Side-chain swaps in an antibody Fv modelled against LsrG

An aspartate on a helix of the autoinducer 2-degrading protein LsrG marked the site studied here, forming a salt bridge with the starting antibody Fv. Around it, acidic and hydrophobic helical residues lay beside a lysine-bearing strand. All structures and binding outcomes were computed, and none was measured.

Target sequence: MYAVCVTFHIRPDAFDKFLRRMHQQADDSLSKEEGCHRFDVCHDGGLSSAIFLYELYEDRRAFELHSESEHFLAFDAEVSGWTLKKEVSTFENVRPGGP

Starting design: VH: EVQLVESGGGLVQPGGSLRLSCAASGFTFSYFYMNWVRQAPGKGLEWVGEIRLPGEDYTTHYAESVKGRFTISRDDSKNSLYLQMNSLKTEDTAVYYCARQGRKGMYPGSPYNGLDPWGQGTTVTVSS VL: DIVMTQTPLSLSVTPGQPASISCKSSQSLDDSEGFTYLNWVLQKPGQSPQRLIYEVSNRSSGVPDRFSGSGSGTDFTLKISRVEAEDVGVYYCMQDLGPITFGQGTKLEIK

Backbone model:
């Protein structure tokens, strides 16, 4: 398993539309990528104008395929003007919780 | 096949103007930054400038040597990049390349990082 | 602007021998998000420049594994483990952390 944690810091005036687009990207990853096992979208309702992602992939190669995909490139290009900062952490050692 | 093809080079007198074009194919043009890079005869590579995405208001940046004289634009509906060169100097004589760049900060290790591909180049000669 | 300094500027190598090119930047090319904005570009005689290595150590498609990149911060190295005749050309380091700048180039020739 390969975990990817992302924090987006978003322009406050773009938070709602970012969140809607983020839900679509999460759905696209889960439906179009065999190697995407989990894609959680976490936020405080816009109070901090930040979104946290927990993404879980089969392995590092599955994440590379995600980052190369058409649906990800479309998302990345669309949200680039709404994003103030993006922080990414990756983990090669994961013990998944639950079933 | 991903391809970039420059055109519009030629001979022009100092103080003149010239417009270069770069035609893109084989990829979704609006997802990528585009750059102009030039190479004077027998010299190294010199970055000219960049243009960013529609979502970033097509922001441009220029090398100091061309600032105020050169203007980069793009037409995403035509998959085309342009370089308008005004007040040309003999020092602007070079082969001009266009090159694709992935958005900065996409992901570490993305194969879209750096400048890839490059076009074949178009030659601009500024001479009396 | 970030200044990129290559050494040597010219390199003459016997076929089959290793080659090494150094590139130093005037400031760190690492960012806080885990990116390092250092690339290598090769221009073969009579050809357009082509991406050789991106983000320090990643080979472009079709680049032989005898090419390797390493380094961090301000100090980077391109190595060719066994130089071949097809490797002749000019090698540039390039940074894209800020406005793109190139090193002066290293001309590789066969002895």
């Amino acid at each position: 398993m390969y975990a990817v944690c992302v924090t987006f810091h978003i322009r406050p005036d773009a938070f709602d539309k970012f969140l809607r687009r983020m839900h679509q990207q999460a759905d696209d990853s889960l439906s179009k990528e065999e190697g995407c096992h989990r894609f959680d979208v976490c936020h405080d309702g816009g109070l901090s104008s930040a979104i946290f992602l927990y993404e879980l992939y089969e392995d590092r190669r599955a994440f590379e395929l995600h980052s190369e995909s058409e649906h990800f490139l479309a998302f990345d290009a669309e949200v680039s003007g709404w994003t103030l900062k993006k922080e990414v952490s990756t983990f090669e050692n994961v013990r998944p919780g639950g079933p | 096949e991903v391809q970039l093809v420059e055109s519009g080079g030629g001979l022009v007198q100092p103080g003149g103007s010239l417009r270069l074009s770069c035609a893109a194919s084989g990829f979704t043009f609006s997802y990528f930054y585009m750059n102009w890079v030039r190479q004077a005869p027998g010299k190294g590579l010199e970055w000219v400038g960049e243009i960013r995405l529609p979502g970033e208001d097509y922001t441009t940046h220029y090398a100091e040597s061309v600032k105020g004289r050169f203007t980069i634009s793009r037409d995403d509906s035509k998959n085309s990049l342009y370089l308008q060169m005004n007040s040309l100097k003999t020092e602007d004589t070079a082969v001009y390349y266009c090159a694709r760049q992935g958005r900065k900060g996409m992901y570490p290790g993305s194969p879209y990082n750096g400048l890839d591909p490059w076009g074949q180049g178009t030659t601009v000669t500024v001479s009396s | 602007d970030i200044v990129m300094t290559q050494t040597p500027l010219s390199l003459s190598v016997t076929p089959g021998q290793p080659a090494s090119i150094s590139c130093k930047s005037s400031q760190s090319l690492d960012d806080s998000e885990g990116f390092t904005y250092l690339n290598w570009v090769l221009q073969k005689p009579g050809q357009s420049p082509q991406r050789l290595i991106y983000e320090v150590s990643n080979r472009s498609s079709g680049v032989p594994d005898r090419f390797s990149g390493s380094g961090s911060g301000t100090d980077f190295t391109l190595k060719i483990s066994r130089v071949e005749a097809e490797d002749v050309g000019v090698y540039y380091c390039m940074q894209d952390l800020g406005p793109i700048t190139f090193g002066q180039g290293t001309k590789l020739e066969i002895k």

Residues were numbered sequentially along each chain, not by an antibody scheme. The aspartate, target Asp76, paired with heavy-chain Arg103 in CDR-H3, a loop that also reached strand residues Lys86 and Val88 of the target. CDR-H1 and CDR-H2 lay along the target helix from Glu70 to Ser80.

(1) Candidate 1 combined heavy-chain R103Y and Y107L. Arg103 had formed the salt bridge, while Tyr107 had nestled among target Phe63, His66, Ser67, Phe72, Lys86 and Val88. Predicted affinity was severely compromised relative to the starting design. No reliable pose emerged, so the lost charge pair and the lost aromatic packing both remained possible causes.

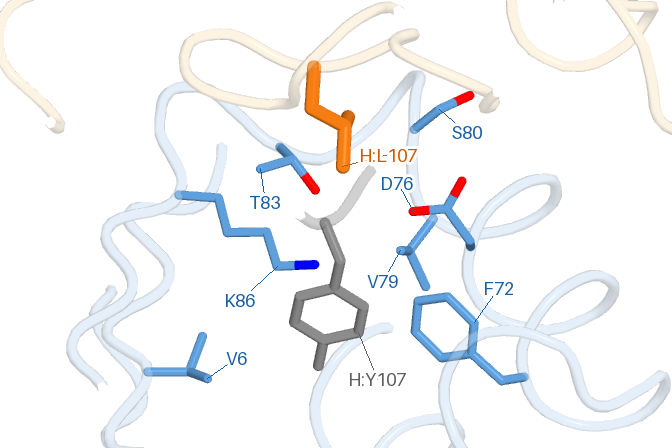
Heavy-chain Y107L laid onto the earlier pose, with the old side chain gray, the new one orange and target residues, including Val6, Phe72 and Lys86, blue. These views use one predicted model apiece and draw its polar contacts as dashes; the description keeps to bonds found in a majority of the models.

(2) Candidate 2 carried heavy-chain G55Y, E56L and R103H. In CDR-H2, Gly55 had grazed target Gly81 and Glu56 had hydrogen-bonded to target Ser80, which Arg103 also touched. With these swaps, the Fv ended up a far weaker predicted binder. It could not be placed with confidence, and the effects of added bulk and altered polar groups could not be separated.

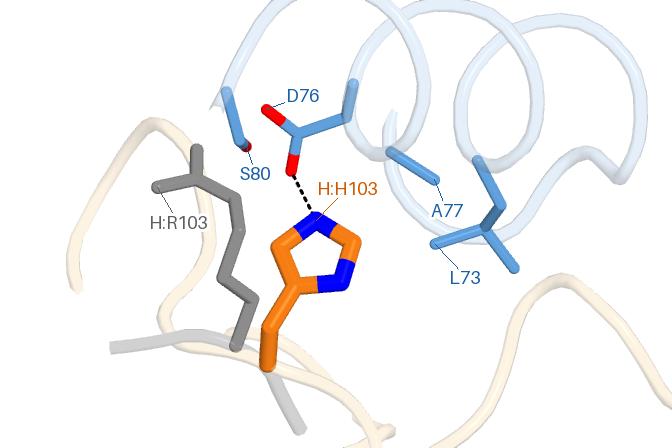
Heavy-chain R103H beside target Leu73, Asp76, Ala77 and Ser80.

(3) Heavy-chain Y31H was paired with G105S. Tyr31 in CDR-H1 had hydrogen-bonded to target Glu70 and covered target Leu73, Ala74 and Ala77, while Gly105 in CDR-H3 had only brushed target Lys86. The computed consequence for complex formation was a large loss. The new contacts were uncertain, but the smaller, more polar histidine may have covered that hydrophobic helix face poorly.

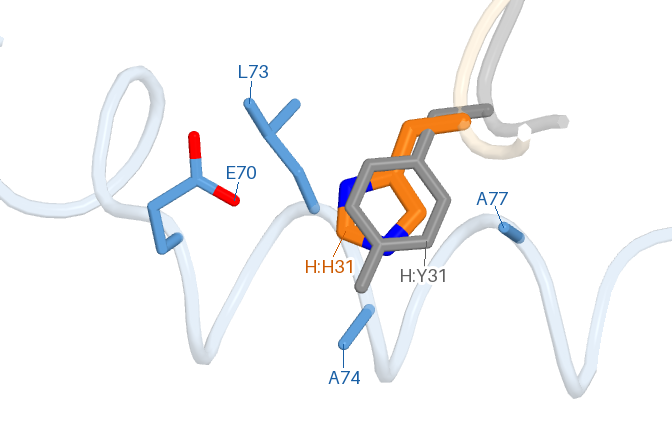
Heavy-chain Y31H with target Glu70, Leu73, Ala74 and Ala77.

(4) Heavy-chain Y31L, L53W and Y107R replaced Tyr31 and Leu53, both resting on target Ala77, and Tyr107, beside target Phe63 and Phe72. The swaps rendered the Fv much less potent in predicted binding. No dependable arrangement was found. Placing a charged arginine among hydrophobic residues was one plausible cost.

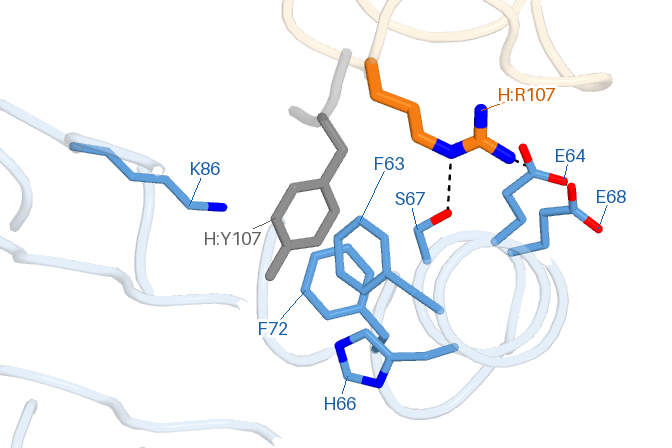
Heavy-chain Y107R near target Phe63, His66, Ser67 and Phe72.

(5) Candidate 5 joined heavy-chain L53W and M106W to light-chain E33D. Leu53 had touched target Ala77, Met106 had lain against target Phe72, Leu73 and Asp76, and Glu33 in CDR-L1 had met the target strand from Lys85 to Glu87. Against the starting design, the predicted outcome was a large loss. The pose was unresolved, leaving crowding by the tryptophans as only a conjecture.

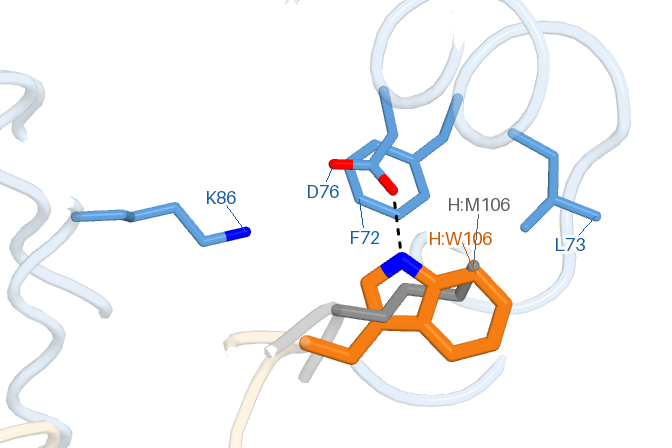
Heavy-chain M106W with target Phe72, Leu73, Asp76 and Lys86.

(6) Heavy-chain G55H alone added a side chain where glycine had scarcely reached target Gly81. For modelled binding, the swap was detrimental. His55 rested against target Glu78, but that contact apparently did not repay the cost of fitting a ring into the loop or giving up glycine's backbone freedom.

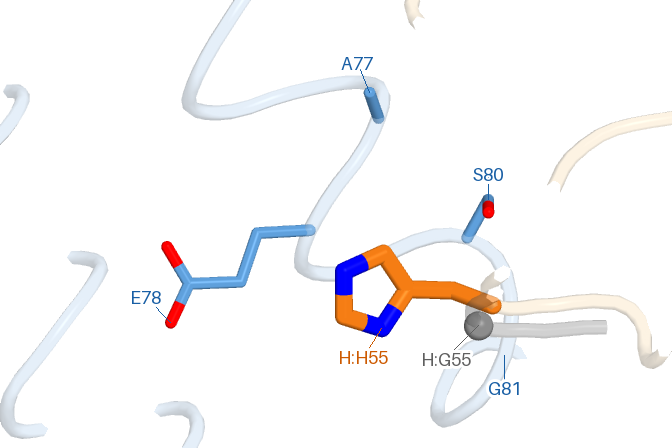
Heavy-chain G55H beside target Ala77, Glu78, Ser80 and Gly81.

(7) Heavy-chain E56L and R103H returned, now with light-chain S60D in CDR-L2. Glu56 and Arg103 had engaged target Ser80 and Asp76, respectively, whereas Ser60 had no consistent partner. Predicted affinity fell sharply, and the starting design remained the best so far. No trustworthy pose was obtained, although leucine could not have kept the side-chain hydrogen bonding of a glutamate.

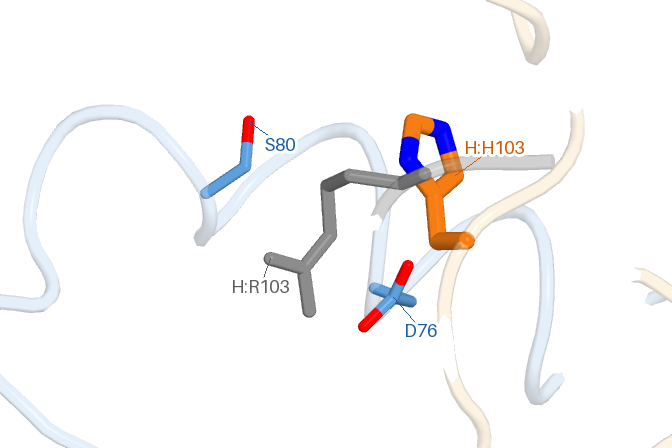
Heavy-chain R103H laid onto the earlier pose, with target Asp76 and Ser80.

(8) Candidate 8 replaced two glycines through heavy-chain G55S and light-chain G34V. The former had skimmed target Gly81, and the latter, in CDR-L1, had made no lasting contact. With both swaps, the Fv ended up a stronger predicted binder and became the best design so far. Ser55 hydrogen-bonded to the target Ala77 backbone and to target Ser80, and touched target Glu78. Light-chain Val34 and Phe35 met target Val88. A small hydroxyl-bearing residue probably suited the helix end, though the new hydrophobic packing could equally have contributed.

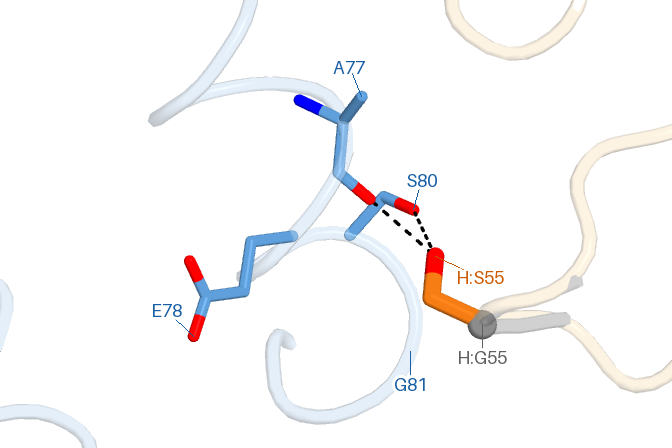
Heavy-chain G55S beside target Ala77, Glu78, Ser80 and Gly81.

(9) Heavy-chain F32Y, R103H and N113W were added to that design. Phe32 and Asn113 had lacked stable contacts, while Arg103 had paired with target Asp76 but also sat near the like-charged target Lys86. The predicted consequence for complex formation was a gain, and all three swaps were carried forward. His103 hydrogen-bonded to target Asp76 and Ser80, Tyr32 grazed target Leu73, and Trp113 found no regular partner. The heavy-chain Gly105 backbone gained a hydrogen bond to target Lys86, while heavy-chain Ser55 lost its bond to target Ser80 and heavy-chain Met106 its packing against target Phe72 and Leu73. Histidine may have held the aspartate with less repulsion from the lysine, but its effect was not isolated.

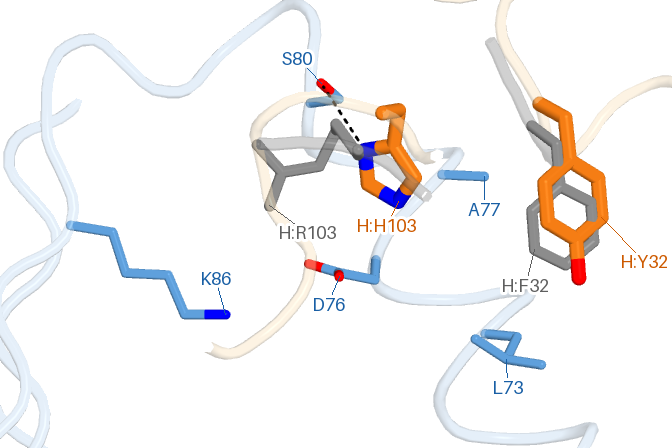
Heavy-chain R103H and F32Y with target Leu73, Asp76, Ser80 and Lys86.

(10) Candidate 10 carried heavy-chain S55G and M106A. Ser55 had bonded to the target Ala77 backbone and touched target Glu78, and Met106 by now made a backbone hydrogen bond to target Asp76. Compared with the best design so far, the computed outcome was a large loss. Gly55 and Ala106 only brushed target Gly81 and Lys86, respectively. The missing bonds likely outweighed renewed packing of light-chain Val34 and Phe35 against target Val88.

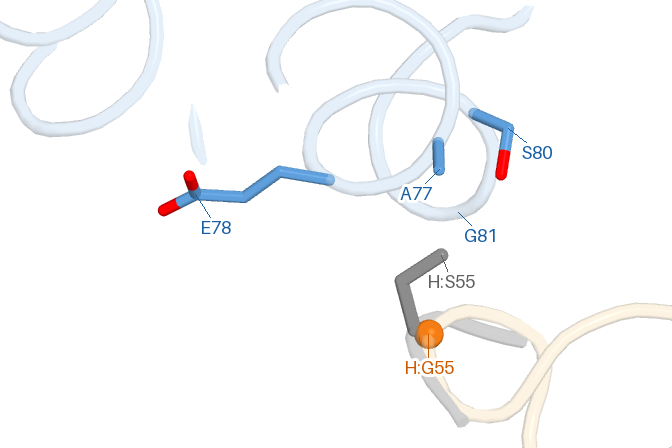
Heavy-chain S55G beside target Ala77, Glu78, Ser80 and Gly81.

(11) Heavy-chain G105T, P111S and Y112R all lay in CDR-H3. Gly105 had bonded through its backbone to target Lys86, Pro111 had touched target Glu68, and Tyr112 had spanned target Glu68 and Leu73. For predicted binding, the set was detrimental. Arg112 still touched target Leu73 and formed a salt bridge with target Asp76, and heavy-chain Ser55 regained its bond to target Ser80. Thr105 and Ser111 made only glancing contacts, however, suggesting that a new charge pair did not replace the lost backbone bond and packing.

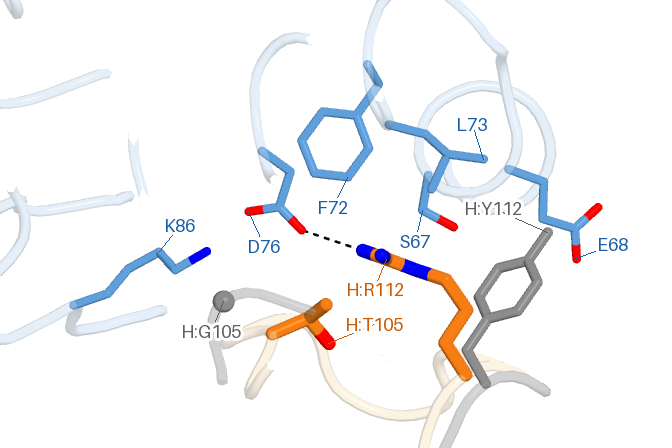
Heavy-chain Y112R and G105T with target Glu68, Leu73, Asp76 and Lys86.

(12) Heavy-chain E56L and G105K altered residues that had hydrogen-bonded to target Ser80 and Lys86, respectively. The pair rendered the Fv far less potent in modelled binding. No credible pose resulted. The new lysine may have been repelled by the target strand's lysines, but E56L had also featured in candidates 2 and 7, making it a recurring suspect.

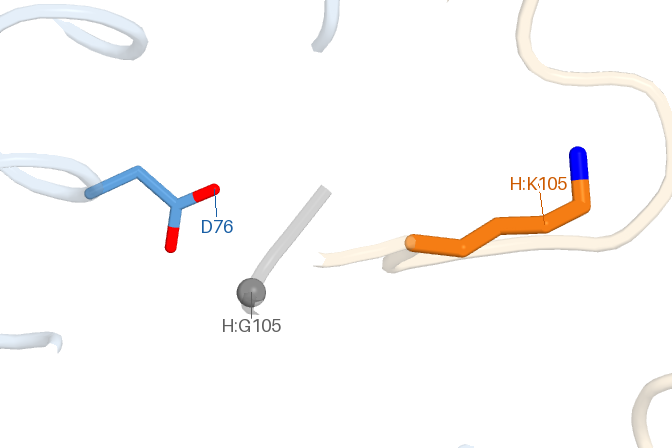
Heavy-chain G105K laid onto the earlier pose, with target Asp76.

(13) Heavy-chain G105F was tested alone, at the glycine whose backbone had bonded to target Lys86. Predicted affinity improved, and this candidate became the best design so far. Phe105 kept that bond and lay against target Ser80, Thr83, Lys85 and Lys86. Heavy-chain Thr28 gained a hydrogen bond to target Glu70, while heavy-chain Glu56 lost its packing against target Ser80. The ring probably filled open space between helix and strand, where the aliphatic stems of lysines could offer a nonpolar surface.

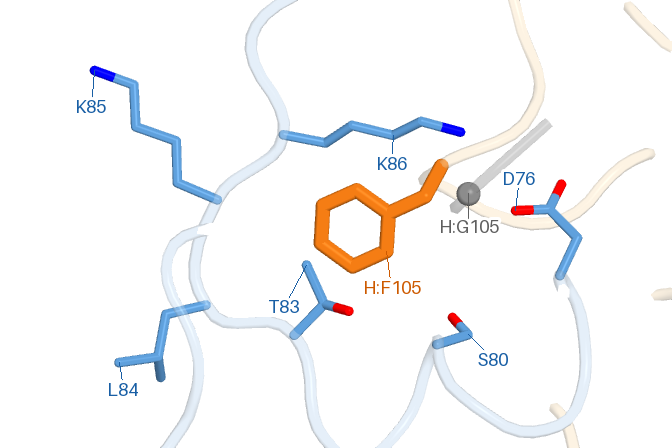
Heavy-chain G105F with target Ser80, Thr83, Lys85 and Lys86.

(14) Candidate 14 combined heavy-chain S55R and Y107F. Ser55 had bonded to the backbone of target Ala77 and Gly81, and Tyr107 had sat among target Val6, Phe63, Phe72, Lys86 and Val88. With these swaps, the Fv ended up a much weaker predicted binder. Its placement was uncertain. Arginine may have been too large for the serine's position, although a role for the missing tyrosine hydroxyl could not be excluded.

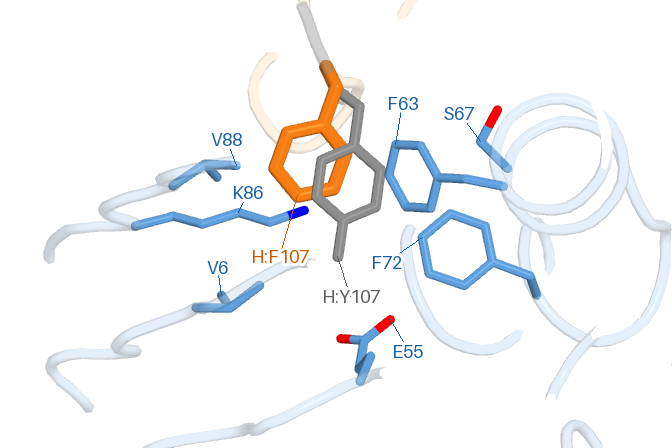
Heavy-chain Y107F laid onto the earlier pose, with target Val6, Phe63, Phe72 and Val88.

(15) Heavy-chain S55Y changed only the serine that had bonded to the target backbone at Ala77 and Gly81. The computed consequence for complex formation was a large loss. No firm pose was available to explain it, but together with the histidine and arginine results it suggested that this position preferred a small hydrogen-bonding side chain.

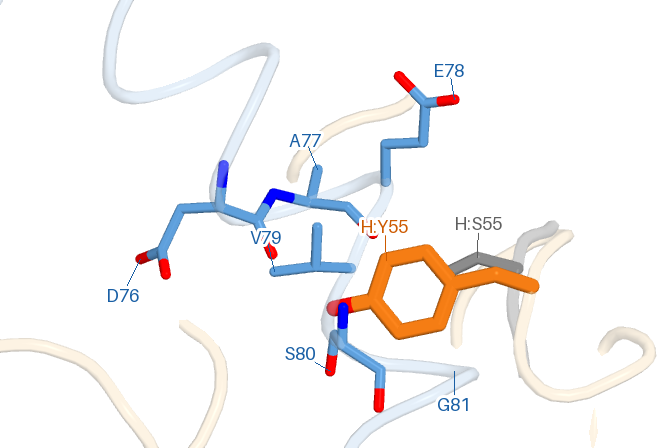
Heavy-chain S55Y laid onto the earlier pose, with target residues Asp76 through Gly81.

(16) Heavy-chain Y31V, F105Q and Y112V each removed an aromatic ring. Tyr31 had covered the target helix from Glu70 to Ala77, Phe105 had bridged helix and strand, and Tyr112 had touched target Glu68 and Leu73. The swaps rendered the Fv far less potent in predicted binding. The new contacts could not be assigned, and reduced packing area was a plausible shared cause.

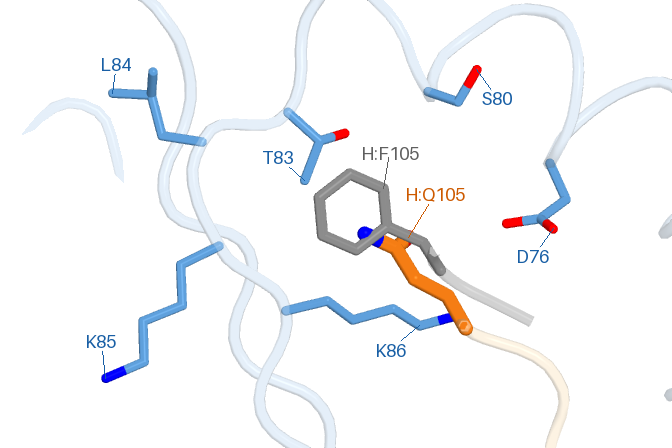
Heavy-chain F105Q with target Ser80, Thr83, Lys85 and Lys86.

(17) Candidate 17 carried heavy-chain H103R, M106Y and Y112I. His103 had bonded to target Asp76, Met106 had only skimmed target Leu73 and Asp76, and Tyr112 had rested on target Glu68 and Leu73. Against the best design so far, the predicted outcome was a large loss. The pose shifted as Arg103 restored the salt bridge, Tyr106 reached target Phe63 and Phe72, and CDR-H2 regained contacts with target Ser80. Ile112 had no stable partner, heavy-chain Thr28 released target Glu70, and heavy-chain Phe105 left target Ser80 and Thr83. The local gains seemingly came at the expense of the wider fit.

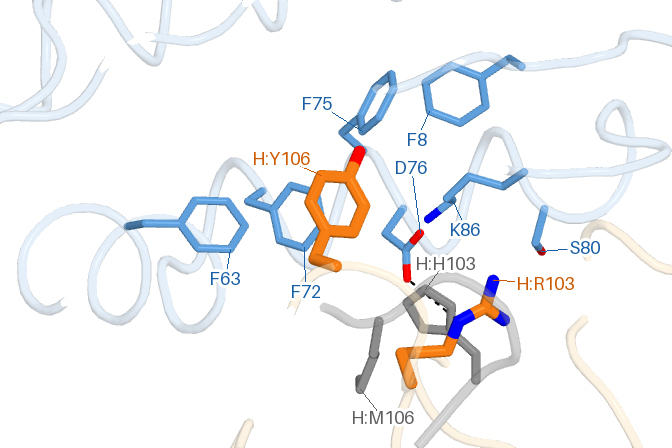
Heavy-chain M106Y and H103R, with the old binder laid onto the new pose, near target Phe63, Phe72 and Asp76.

(18) Heavy-chain T28R, E56T and H103Q replaced hydrogen-bond partners of target Glu70, Ser80 and Asp76, respectively. For expected binding, the combination was strongly detrimental. No convincing pose remained. All the replacements were polar, so side-chain length and geometry may have mattered more than polarity alone.

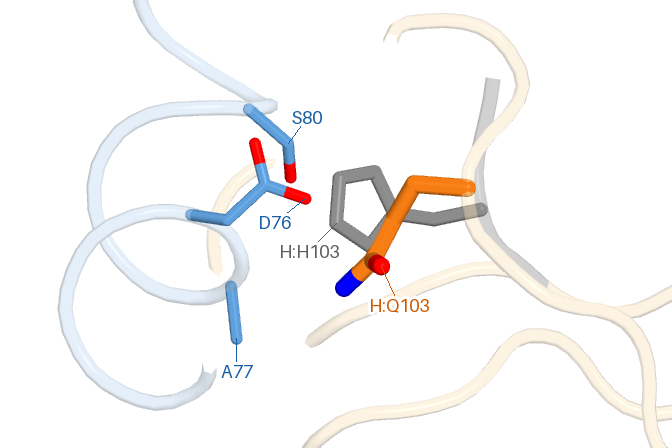
Heavy-chain H103Q beside target Asp76, Ala77 and Ser80.

The best design overall was candidate 13, which had a confidently modelled interface and was predicted to bind far better than the starting design. It carried heavy-chain F32Y, G55S, R103H, G105F and N113W, with light-chain G34V.

Final design: VH: EVQLVESGGGLVQPGGSLRLSCAASGFTFSYYYMNWVRQAPGKGLEWVGEIRLPSEDYTTHYAESVKGRFTISRDDSKNSLYLQMNSLKTEDTAVYYCARQGHKFMYPGSPYWGLDPWGQGTTVTVSS VL: DIVMTQTPLSLSVTPGQPASISCKSSQSLDDSEVFTYLNWVLQKPGQSPQRLIYEVSNRSSGVPDRFSGSGSGTDFTLKISRVEAEDVGVYYCMQDLGPITFGQGTKLEIK

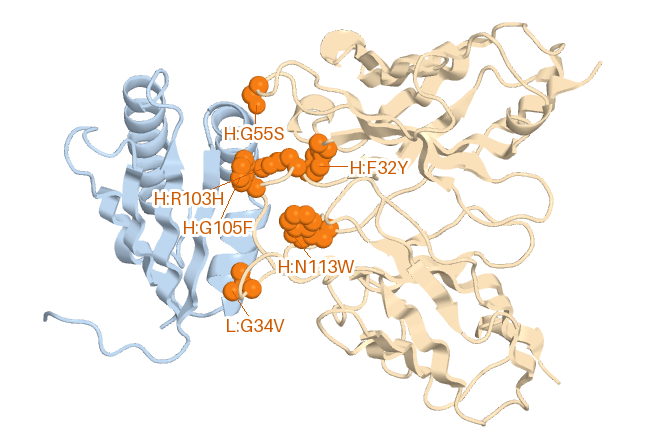
The whole final complex, with the target pale blue, the binder pale orange and side chains that differ from the start as orange spheres.

The predictions favored an interface carried by the heavy chain, with aromatic side chains covering its nonpolar surfaces. Heavy-chain Tyr31 and Tyr112 lay around target Leu73, heavy-chain Tyr107 met the cluster containing target Phe63 and Phe72, and heavy-chain Phe105 lay against the strand while keeping its backbone bond to target Lys86. Of these, only Phe105 was tested in isolation. Heavy-chain Leu53 and Pro111 added smaller packing contacts. Heavy-chain Tyr32 and Trp113 and light-chain Val34 were retained without a clear role in the final interface.

Along the helix, the predictions favored closely fitted hydrogen bonds: heavy-chain Thr28 to target Glu70, a small heavy-chain Ser55 to the backbone at the helix end, heavy-chain Glu56 to target Ser80, and heavy-chain His103 to target Asp76. They most clearly disfavored bulk at heavy-chain position 55. On the weaker evidence of combined swaps, they also disfavored replacing heavy-chain Glu56, Met106 or the contacting aromatics, and gaining a salt bridge to target Asp76 at the cost of existing packing and hydrogen bonds.